Q: What is the target, and where is its site?

A: It is a DUF1652 domain-containing protein from Pseudomonas. The site spans a short strand, neighbouring loop and helix residues, and the C-terminal tail. Every structure and binding outcome here is computed, not measured.

Q: The target sequence is: MFLSALELRNIIESSFLPKRCQCTLTPELSMTIKVYSDRETDHLDLIKTGIDAKHLNGCREINELITELREDMQKRADVQPLHPDRKAL

The starting antibody Fv is: VH: QVQLVQSGAEVRKPGASVTVSCKTSGYTFTKHDIVWVRQAPGQGLEWMGVINPRSGETYFAQKFKGRVTLTRDTSTSTVFMELSSLRSDDTAIYYCARERWPIVDVDWAPTLTFWGQGTLVTVSS VL: DIVMTQSPLSLPVTPGEAASISCRSSQSLLLAPGVNLVDWYLQKPGQSPQLLIYLNSERATGVPHRFSGSGSGTEFTLKISRVEAEDVGVYYCMQNYTTPTFGQGTKVEIK

The predicted pose of the binder on its target:
Amino acid sequence: MFLSALELRNIIESSFLPKRCQCTLTPELSMTIKVYSDRETDHLDLIKTGIDAKHLNGCREINELITELREDMQKRADVQPLHPDRKAL
Amino acid sequence: QVQLVQSGAEVRKPGASVTVSCKTSGYTFTKHDIVWVRQAPGQGLEWMGVINPRSGETYFAQKFKGRVTLTRDTSTSTVFMELSSLRSDDTAIYYCARERWPIVDVDWAPTLTFWGQGTLVTVSS
Amino acid sequence: DIVMTQSPLSLPVTPGEAASISCRSSQSLLLAPGVNLVDWYLQKPGQSPQLLIYLNSERATGVPHRFSGSGSGTEFTLKISRVEAEDVGVYYCMQNYTTPTFGQGTKVEIK
Repeated sequence: MFLSALELRNIIESSFLPKRCQCTLTPELSMTIKVYSDRETDHLDLIKTGIDAKHLNGCREINELITELREDMQKRADVQPLHPDRKAL
Repeated sequence: QVQLVQSGAEVRKPGASVTVSCKTSGYTFTKHDIVWVRQAPGQGLEWMGVINPRSGETYFAQKFKGRVTLTRDTSTSTVFMELSSLRSDDTAIYYCARERWPIVDVDWAPTLTFWGQGTLVTVSS
Repeated sequence: DIVMTQSPLSLPVTPGEAASISCRSSQSLLLAPGVNLVDWYLQKPGQSPQLLIYLNSERATGVPHRFSGSGSGTEFTLKISRVEAEDVGVYYCMQNYTTPTFGQGTKVEIK
């Protein structure tokens, strides 16, 4: 059974509640996920672009994506070393 | 409620040094870097440097390397900016500002979400 | 250093009109598809700067929806769909792709 773009977006966006999540999908099936802070701000906690949604055909693949994103948010909660020259490497 | 409160206005002669303090409250001091930005009278904004308050690590714009020192005192949640070898063109309002909460997959993007009230430093003969 | 060039430098507006401020960078600010490292700040008369827009298009907390950012690569635009009296001040773009630099500022004032 194929998921519609709307169904896929609803599943992903619901997975981050109570945080607001915006999922967008291009006709080429390139997906962008934005997850916002639940601290009553519009502050962005995560932005992931260029996700190939052709691979998101079932519950396992969708769950693996969501788990990875949640783990990434957990790992980065504390630390901000700031070295602008790093981007110039 | 996040606040950054800066020390009062300063007057100095050329060749002297000045220190401006920035006392923070309303958040965990060690979780956000502090940036310094200045604004000469009638001019635009100029990014000076940044301190990581957890590690004490600093980074400066090339123009200010060697003249600016940033330090912090974690027990008082305060950052200090010292500018040495002052010249008349260092007359400006100096701001401290707090960086935003980190965003996953944006390794570094120093967006300045909260600002101090500014400190006028006047350098005149 | 990346140079940020704003235009216009002065922008008189009538309340209720739309306003558009451009910012051009000397090199691309695109980090990843759809991710551009540009902020917009407003400094109201007699105040510290305040964040309006980060990552080119994300509104900061409490910023009205009449403010929007767009563009990619080296060309960026801040739009105010209907200017209000409280929107007067100097608008700055800032790149944070490398050591941050600001544009020269655009003074918005009521004519």

How are residues named?

A: Numbering runs sequentially along each chain. Antibody residues are marked heavy or light; unmarked residues are the target's.

Q: Does binding rise after heavy p.Val104Met and light p.Glu58Gln?

A: Heavy Val104, in CDR-H3, pairs its backbone with Asp45 and Ile47 and nestles among Leu46, Asp72, Met73 and Arg76. Light Glu58, in CDR-L2, forms a salt bridge with Lys34 and hydrogen-bonds to Tyr36. Predicted binding falls sharply, so the start remains the reference, the best design so far. No reliable pose emerges to explain why.

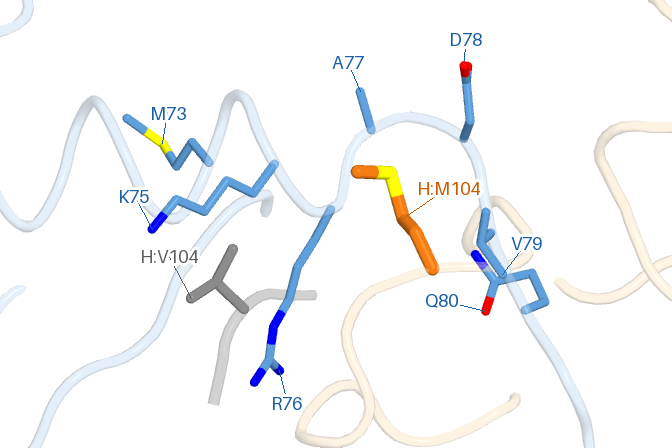
Heavy p.Val104Met is overlaid on the earlier pose near target Met73 and Arg76, with the old side chain gray, the new orange and target residues blue. Each close-up shows one of several predicted models, with close polar atoms joined by dashes; some don't hold up in repeat predictions, and the text doesn't count them.

Q: Weaker or stronger with heavy p.Arg100Tyr and light p.Arg59Tyr?

A: These arginines only graze His43 and Asp42, respectively. The prediction is stronger, and this design becomes the reference. Heavy Tyr100 rests against His43 and Leu44, hydrogen-bonding to Asp45 and the Leu44 backbone, while light Tyr59 just brushes His43. Heavy Arg98 gains a salt bridge to Glu40 as heavy Asp105 loses its own to Lys48. A ring with a polar tip may suit this mixed surface, though neither mutation is isolated.

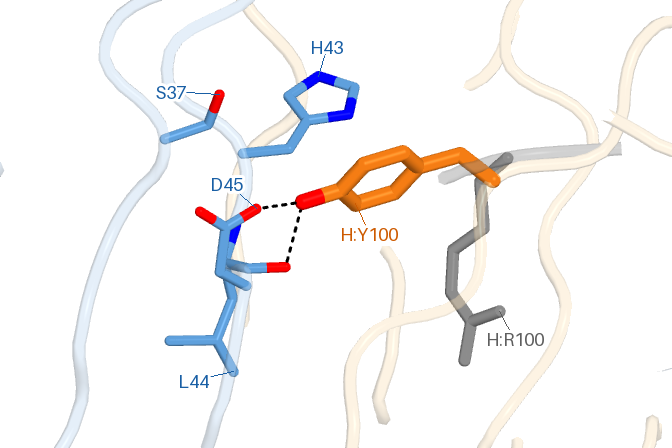
Heavy p.Arg100Tyr is shown with target Ser37, His43, Leu44 and Asp45.

Q: How do heavy p.Arg98His, p.Asp105Phe and p.Asp107Trp sort: stronger binder, weaker binder or no change?

A: Heavy Arg98 and heavy Asp107 form salt bridges with Glu40 and Arg86, respectively; heavy Asp105 hydrogen-bonds to Ile47 and Thr49. A much weaker binder is predicted. Trading charges for bulky rings may be responsible, but the pose is too uncertain to tell.

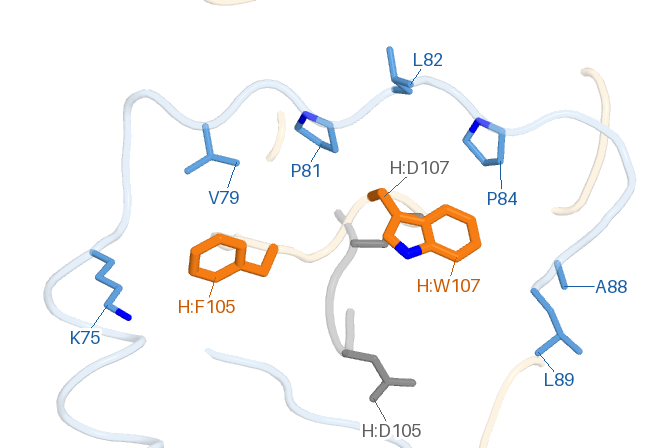
Heavy p.Asp107Trp and p.Asp105Phe are shown with target Lys75, Pro81, Pro84 and Leu89.

Q: Gain, loss or no change from heavy p.Pro102Thr and light p.Thr99Asp?

A: Heavy Pro102 leans on Leu44; light Thr99, in CDR-L3, skims Pro84 and Asp85. A large predicted gain makes this the reference. Heavy Thr102 hydrogen-bonds to the Leu44 backbone and reaches Leu46, while light Asp99 bonds to His83. Threonine offers hydrogen-bond donors that proline lacks, which plausibly contributes.

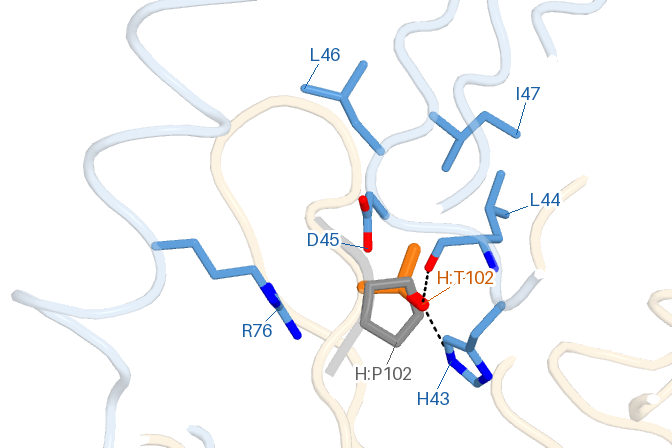
Heavy p.Pro102Thr is shown with target Leu44, Leu46 and Ile47.

Q: Does binding rise with heavy p.Val104Leu plus light p.Leu37Tyr and p.Tyr54Ser?

A: Heavy Val104 now lies against Ile47, light Leu37 grazes Arg86, and light Tyr54, in the framework, covers His43 and Leu44. No, modelled binding falls steeply. Light Tyr37 meets Arg86, but heavy Leu104 hardly touches the strand and light Ser54 has no lasting contact. Heavy Asp105 also loses its backbone pairing with Ile47. Both the missing ring and the looser pairing may matter.

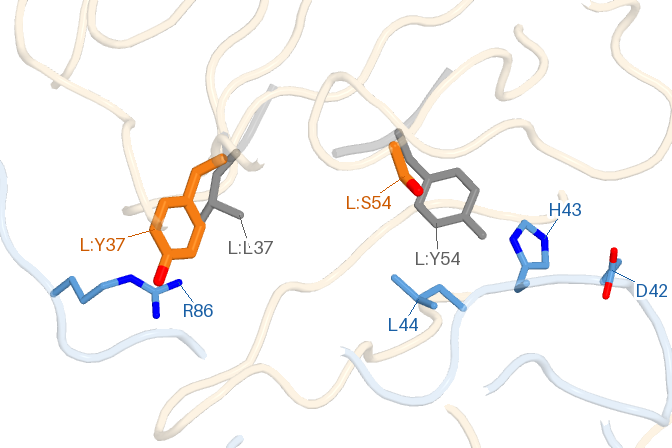
Light p.Tyr54Ser and p.Leu37Tyr are shown with target His43, Leu44 and Arg86.

Q: Weaker or stronger with heavy p.Val104Tyr and p.Phe114Asn?

A: The valine contacts Ile47, and the phenylalanine Thr41. Much weaker, by prediction. Heavy Tyr104 spreads from Ile47 to Thr49, but heavy Asn114 loses touch. Heavy Asp105 gives up its Ile47 pairing and approaches Glu68 and Asp72, where like charges probably repel.

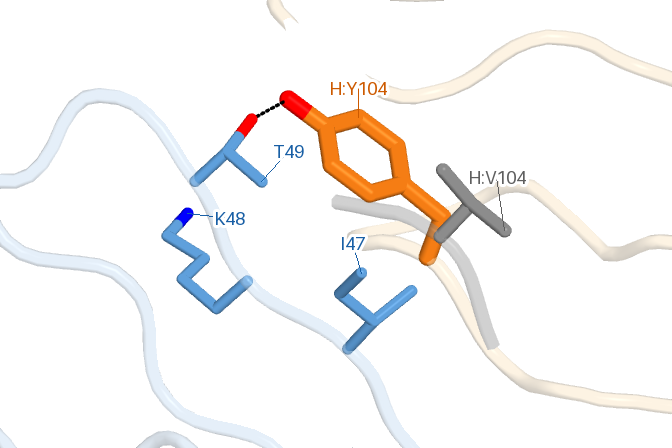
Heavy p.Val104Tyr is shown with target Ile47, Lys48 and Thr49.

Q: Stronger binder, weaker binder or no change with heavy p.Asp33Asn, p.Ile103Leu and p.Asp107Ser?

A: Heavy Asp33, in CDR-H1, hydrogen-bonds to Gln80. Heavy Ile103 pairs its backbone with Asp45 and Ile47 and touches Leu46 and Arg76; heavy Asp107 bridges to Arg86. A stronger binder is predicted, and it becomes the reference. Heavy Asn33 adds a bond to the Pro81 backbone, heavy Leu103 adds contact with Asp72, and heavy Ser107 meets Lys87. Heavy Val106 now pairs with the Leu89 backbone, so together the mutations may hold the tail better.

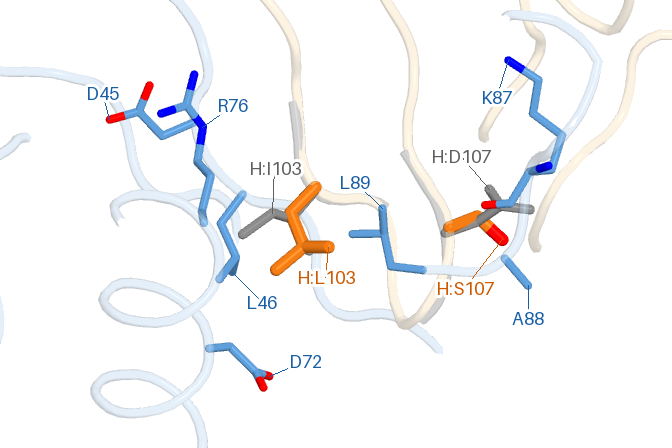
Heavy p.Ile103Leu and p.Asp107Ser are shown with target Leu46, Asp72, Arg76 and Lys87.

Q: Gain, loss or no change from heavy p.Tyr59Phe and light p.Leu55Asn?

A: Heavy Tyr59, in CDR-H2, lies along Leu82, His83 and Pro84; light Leu55 skims Leu44 and Ile47. Essentially no change is predicted, and the reference stays. Heavy Phe59 keeps those contacts, suggesting the hydroxyl is dispensable, and light Asn55 remains peripheral.

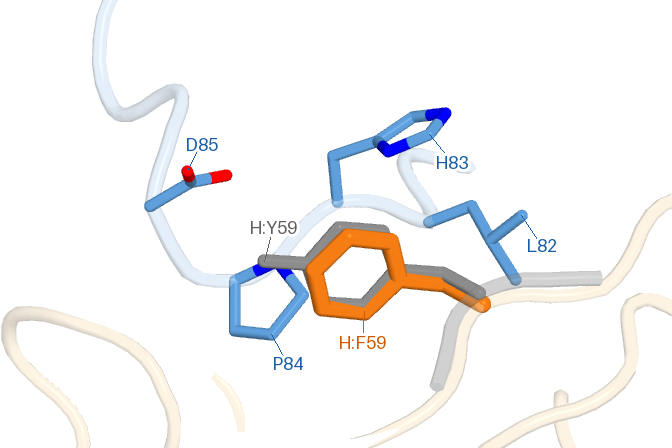
Heavy p.Tyr59Phe is shown with target Leu82, His83 and Pro84.

Q: Does binding rise after heavy p.Asp105Tyr and light p.Pro33Gly?

A: Heavy Asp105 pairs with Ile47 and hydrogen-bonds to Thr49, which light Pro33 grazes. No, predicted binding falls. Light Gly33 bonds to Thr49 through its backbone, but heavy Tyr105 merely rests on Lys48, probably a poor exchange for the aspartate's hydrogen bonds.

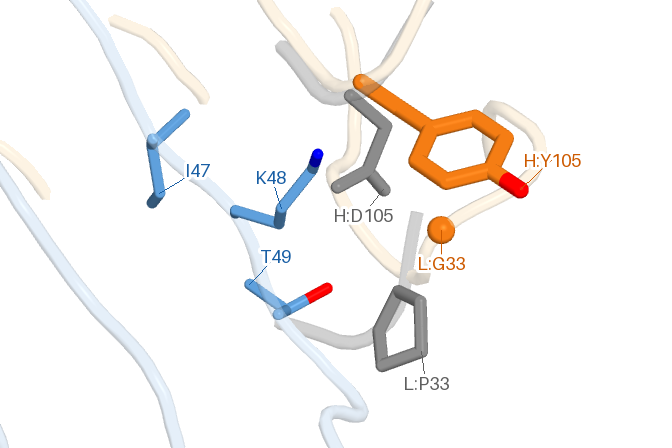
Heavy p.Asp105Tyr and light p.Pro33Gly are shown with target Ile47, Lys48 and Thr49.

Q: Weaker or stronger with heavy p.Trp101Met and p.Val104Tyr?

A: Heavy Trp101 spans Arg76, Pro81 and Leu89; heavy Val104 now only brushes Ile47. Far weaker, as computed. Heavy Met101 keeps just Pro81. Heavy Tyr104 bonds to Thr49, but heavy Asp105 again loses its Ile47 pairing. Reduced tail coverage and a disturbed loop could both contribute.

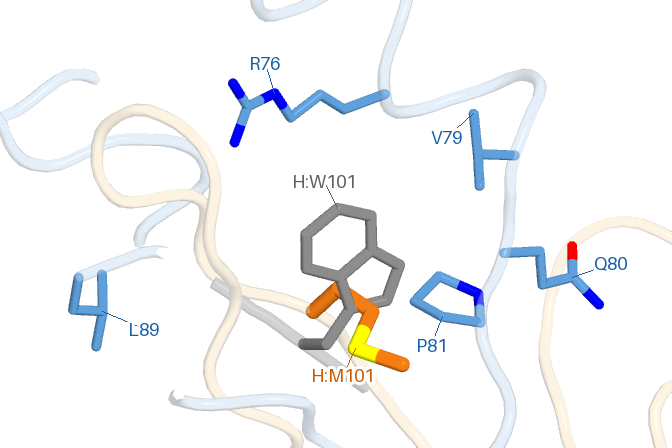
Heavy p.Trp101Met is shown with target Arg76, Pro81 and Leu89.

Q: Where do heavy p.Val104Glu and p.Trp108Lys belong: stronger, weaker or unchanged?

A: The valine brushes Ile47, while heavy Trp108 contacts Pro81 through Pro84, Lys87 and Leu89. The design is predicted to be much weaker. Heavy Glu104 lies against Ile47, and heavy Lys108 bonds to the tail's backbone but covers little beyond Pro81. A thin, charged chain probably cannot replace the broad ring.

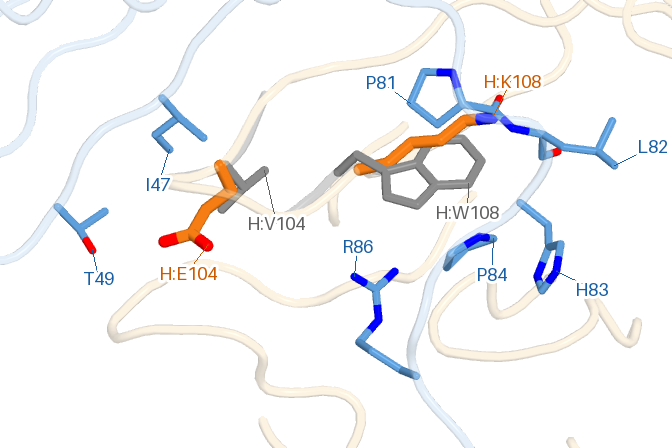
Heavy p.Trp108Lys and p.Val104Glu are shown with target Ile47, Pro81, Leu82 and Arg86.

Q: Gain, loss or no change from heavy p.Tyr59Thr and p.Thr102Asp?

A: Heavy Tyr59 lines Leu82 through Pro84; heavy Thr102 bonds to Leu44 and touches Leu46 and Ile47. A large loss is predicted. Heavy Thr59 bonds to His83 but misses Pro84, and heavy Asp102 keeps only a nonpolar contact with Leu44. A charge likely suits that greasy patch poorly, though the lost ring may also count.

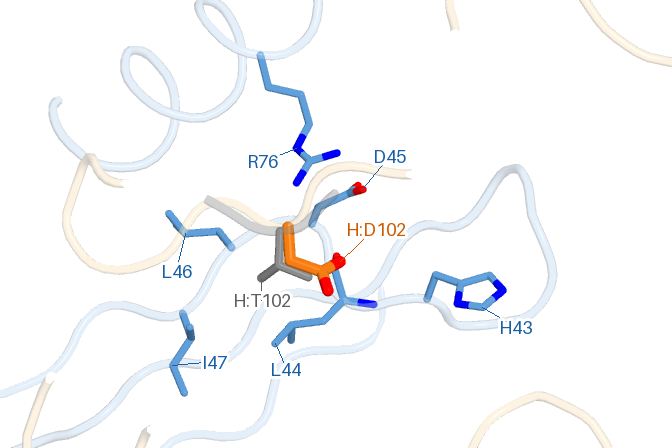
Heavy p.Thr102Asp is shown with target Leu44, Leu46 and Ile47.

Q: Does binding rise after heavy p.Pro53Arg and p.Val104Glu?

A: The proline, in CDR-H2, grazes Gln80, and the valine Ile47. No, modelled binding drops sharply. Heavy Arg53 and heavy Glu104 press closer to those partners, but Gln80 loses hydrogen bonds to heavy Thr30, heavy Asn33 and heavy Asn52. Breaking that network may outweigh the closer contact.

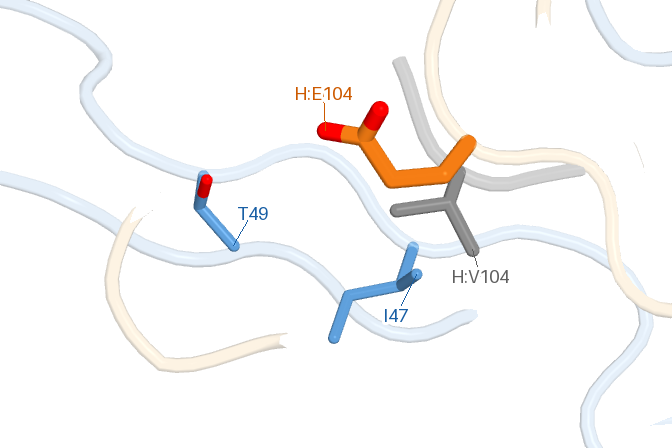
Heavy p.Val104Glu is shown with target Ile47 and Thr49.

Q: Weaker or stronger with heavy p.Ile51Leu and p.Thr113Val?

A: Heavy Ile51 skims Leu82, and heavy Thr113 rests on His43. Neither: predicted binding is about level, and the reference stays. Both replacements keep those contacts, probably because their sizes hardly change.

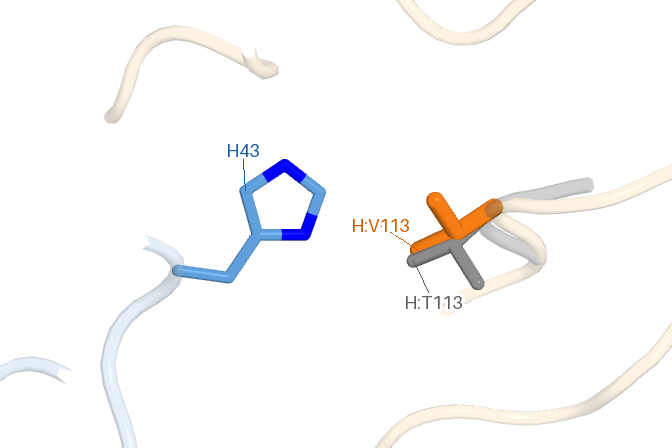
Heavy p.Thr113Val is shown with target His43.

Q: Stronger binder, weaker binder or no change with heavy p.Asn33Thr and p.Tyr59Phe plus light p.Asp99Ser?

A: Heavy Asn33 bonds to Gln80 and Pro81, heavy Tyr59 lines Leu82 through Pro84, and light Asp99 now sits near the like-charged Asp85. A weaker binder is expected. Heavy Thr33 loses those bonds, heavy Phe59 misses Pro84, and light Ser99 has no stable contact. Since the phenylalanine is tolerated in another design, the other mutations seem likelier causes.

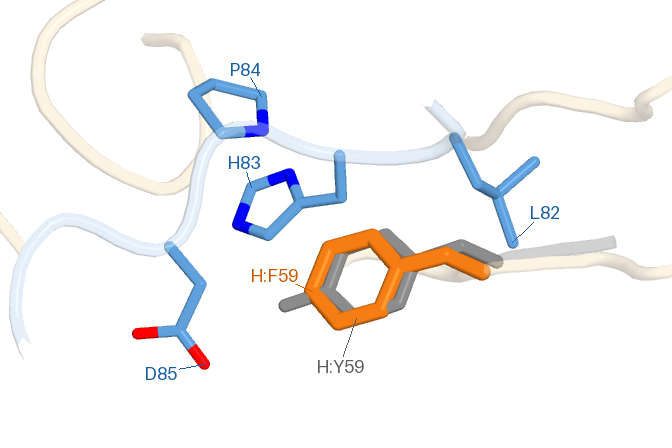
Heavy p.Tyr59Phe is shown with target Leu82, His83, Pro84 and Asp85.

Q: Which design is best overall?

A: The one combining heavy p.Asp33Asn, p.Arg100Tyr, p.Pro102Thr, p.Ile103Leu and p.Asp107Ser with light p.Arg59Tyr and p.Thr99Asp. Its predicted binding is far better than the start's, and its interface is confidently modelled.

Its sequence is: VH: QVQLVQSGAEVRKPGASVTVSCKTSGYTFTKHNIVWVRQAPGQGLEWMGVINPRSGETYFAQKFKGRVTLTRDTSTSTVFMELSSLRSDDTAIYYCAREYWTLVDVSWAPTLTFWGQGTLVTVSS VL: DIVMTQSPLSLPVTPGEAASISCRSSQSLLLAPGVNLVDWYLQKPGQSPQLLIYLNSEYATGVPHRFSGSGSGTEFTLKISRVEAEDVGVYYCMQNYTDPTFGQGTKVEIK

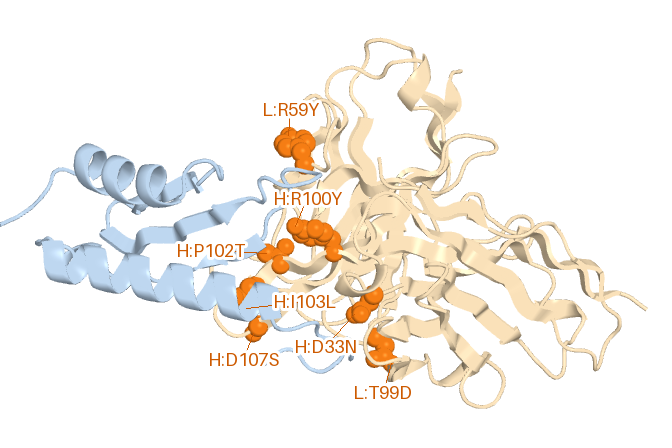
The whole complex shows the target in pale blue and the binder in pale orange, with side chains that differ from the start as orange spheres.

Q: What does this target want from a binder?

A: The predictions favor a CDR-H3 that grips both strand and tail. On the strand side, that means aromatic heavy Tyr100, small, neutral heavy Thr102, aliphatic heavy Leu103 and hydrogen-bonding heavy Asp105, supported by the ring of light Tyr54 and salt bridges from heavy Arg98 and light Glu58. For the tail, they favor the broad rings of heavy Trp101 and heavy Trp108, an aromatic at heavy position 59, and the amide of heavy Asn33 beside Gln80.

They disfavor designs that remove those rings, put an acid at heavy position 102 or put an aromatic at heavy position 105. Heavy Val104 also looks worth keeping despite its slight contact, perhaps because it shapes the loop: every design replacing it has far weaker predicted binding, although none changes it alone.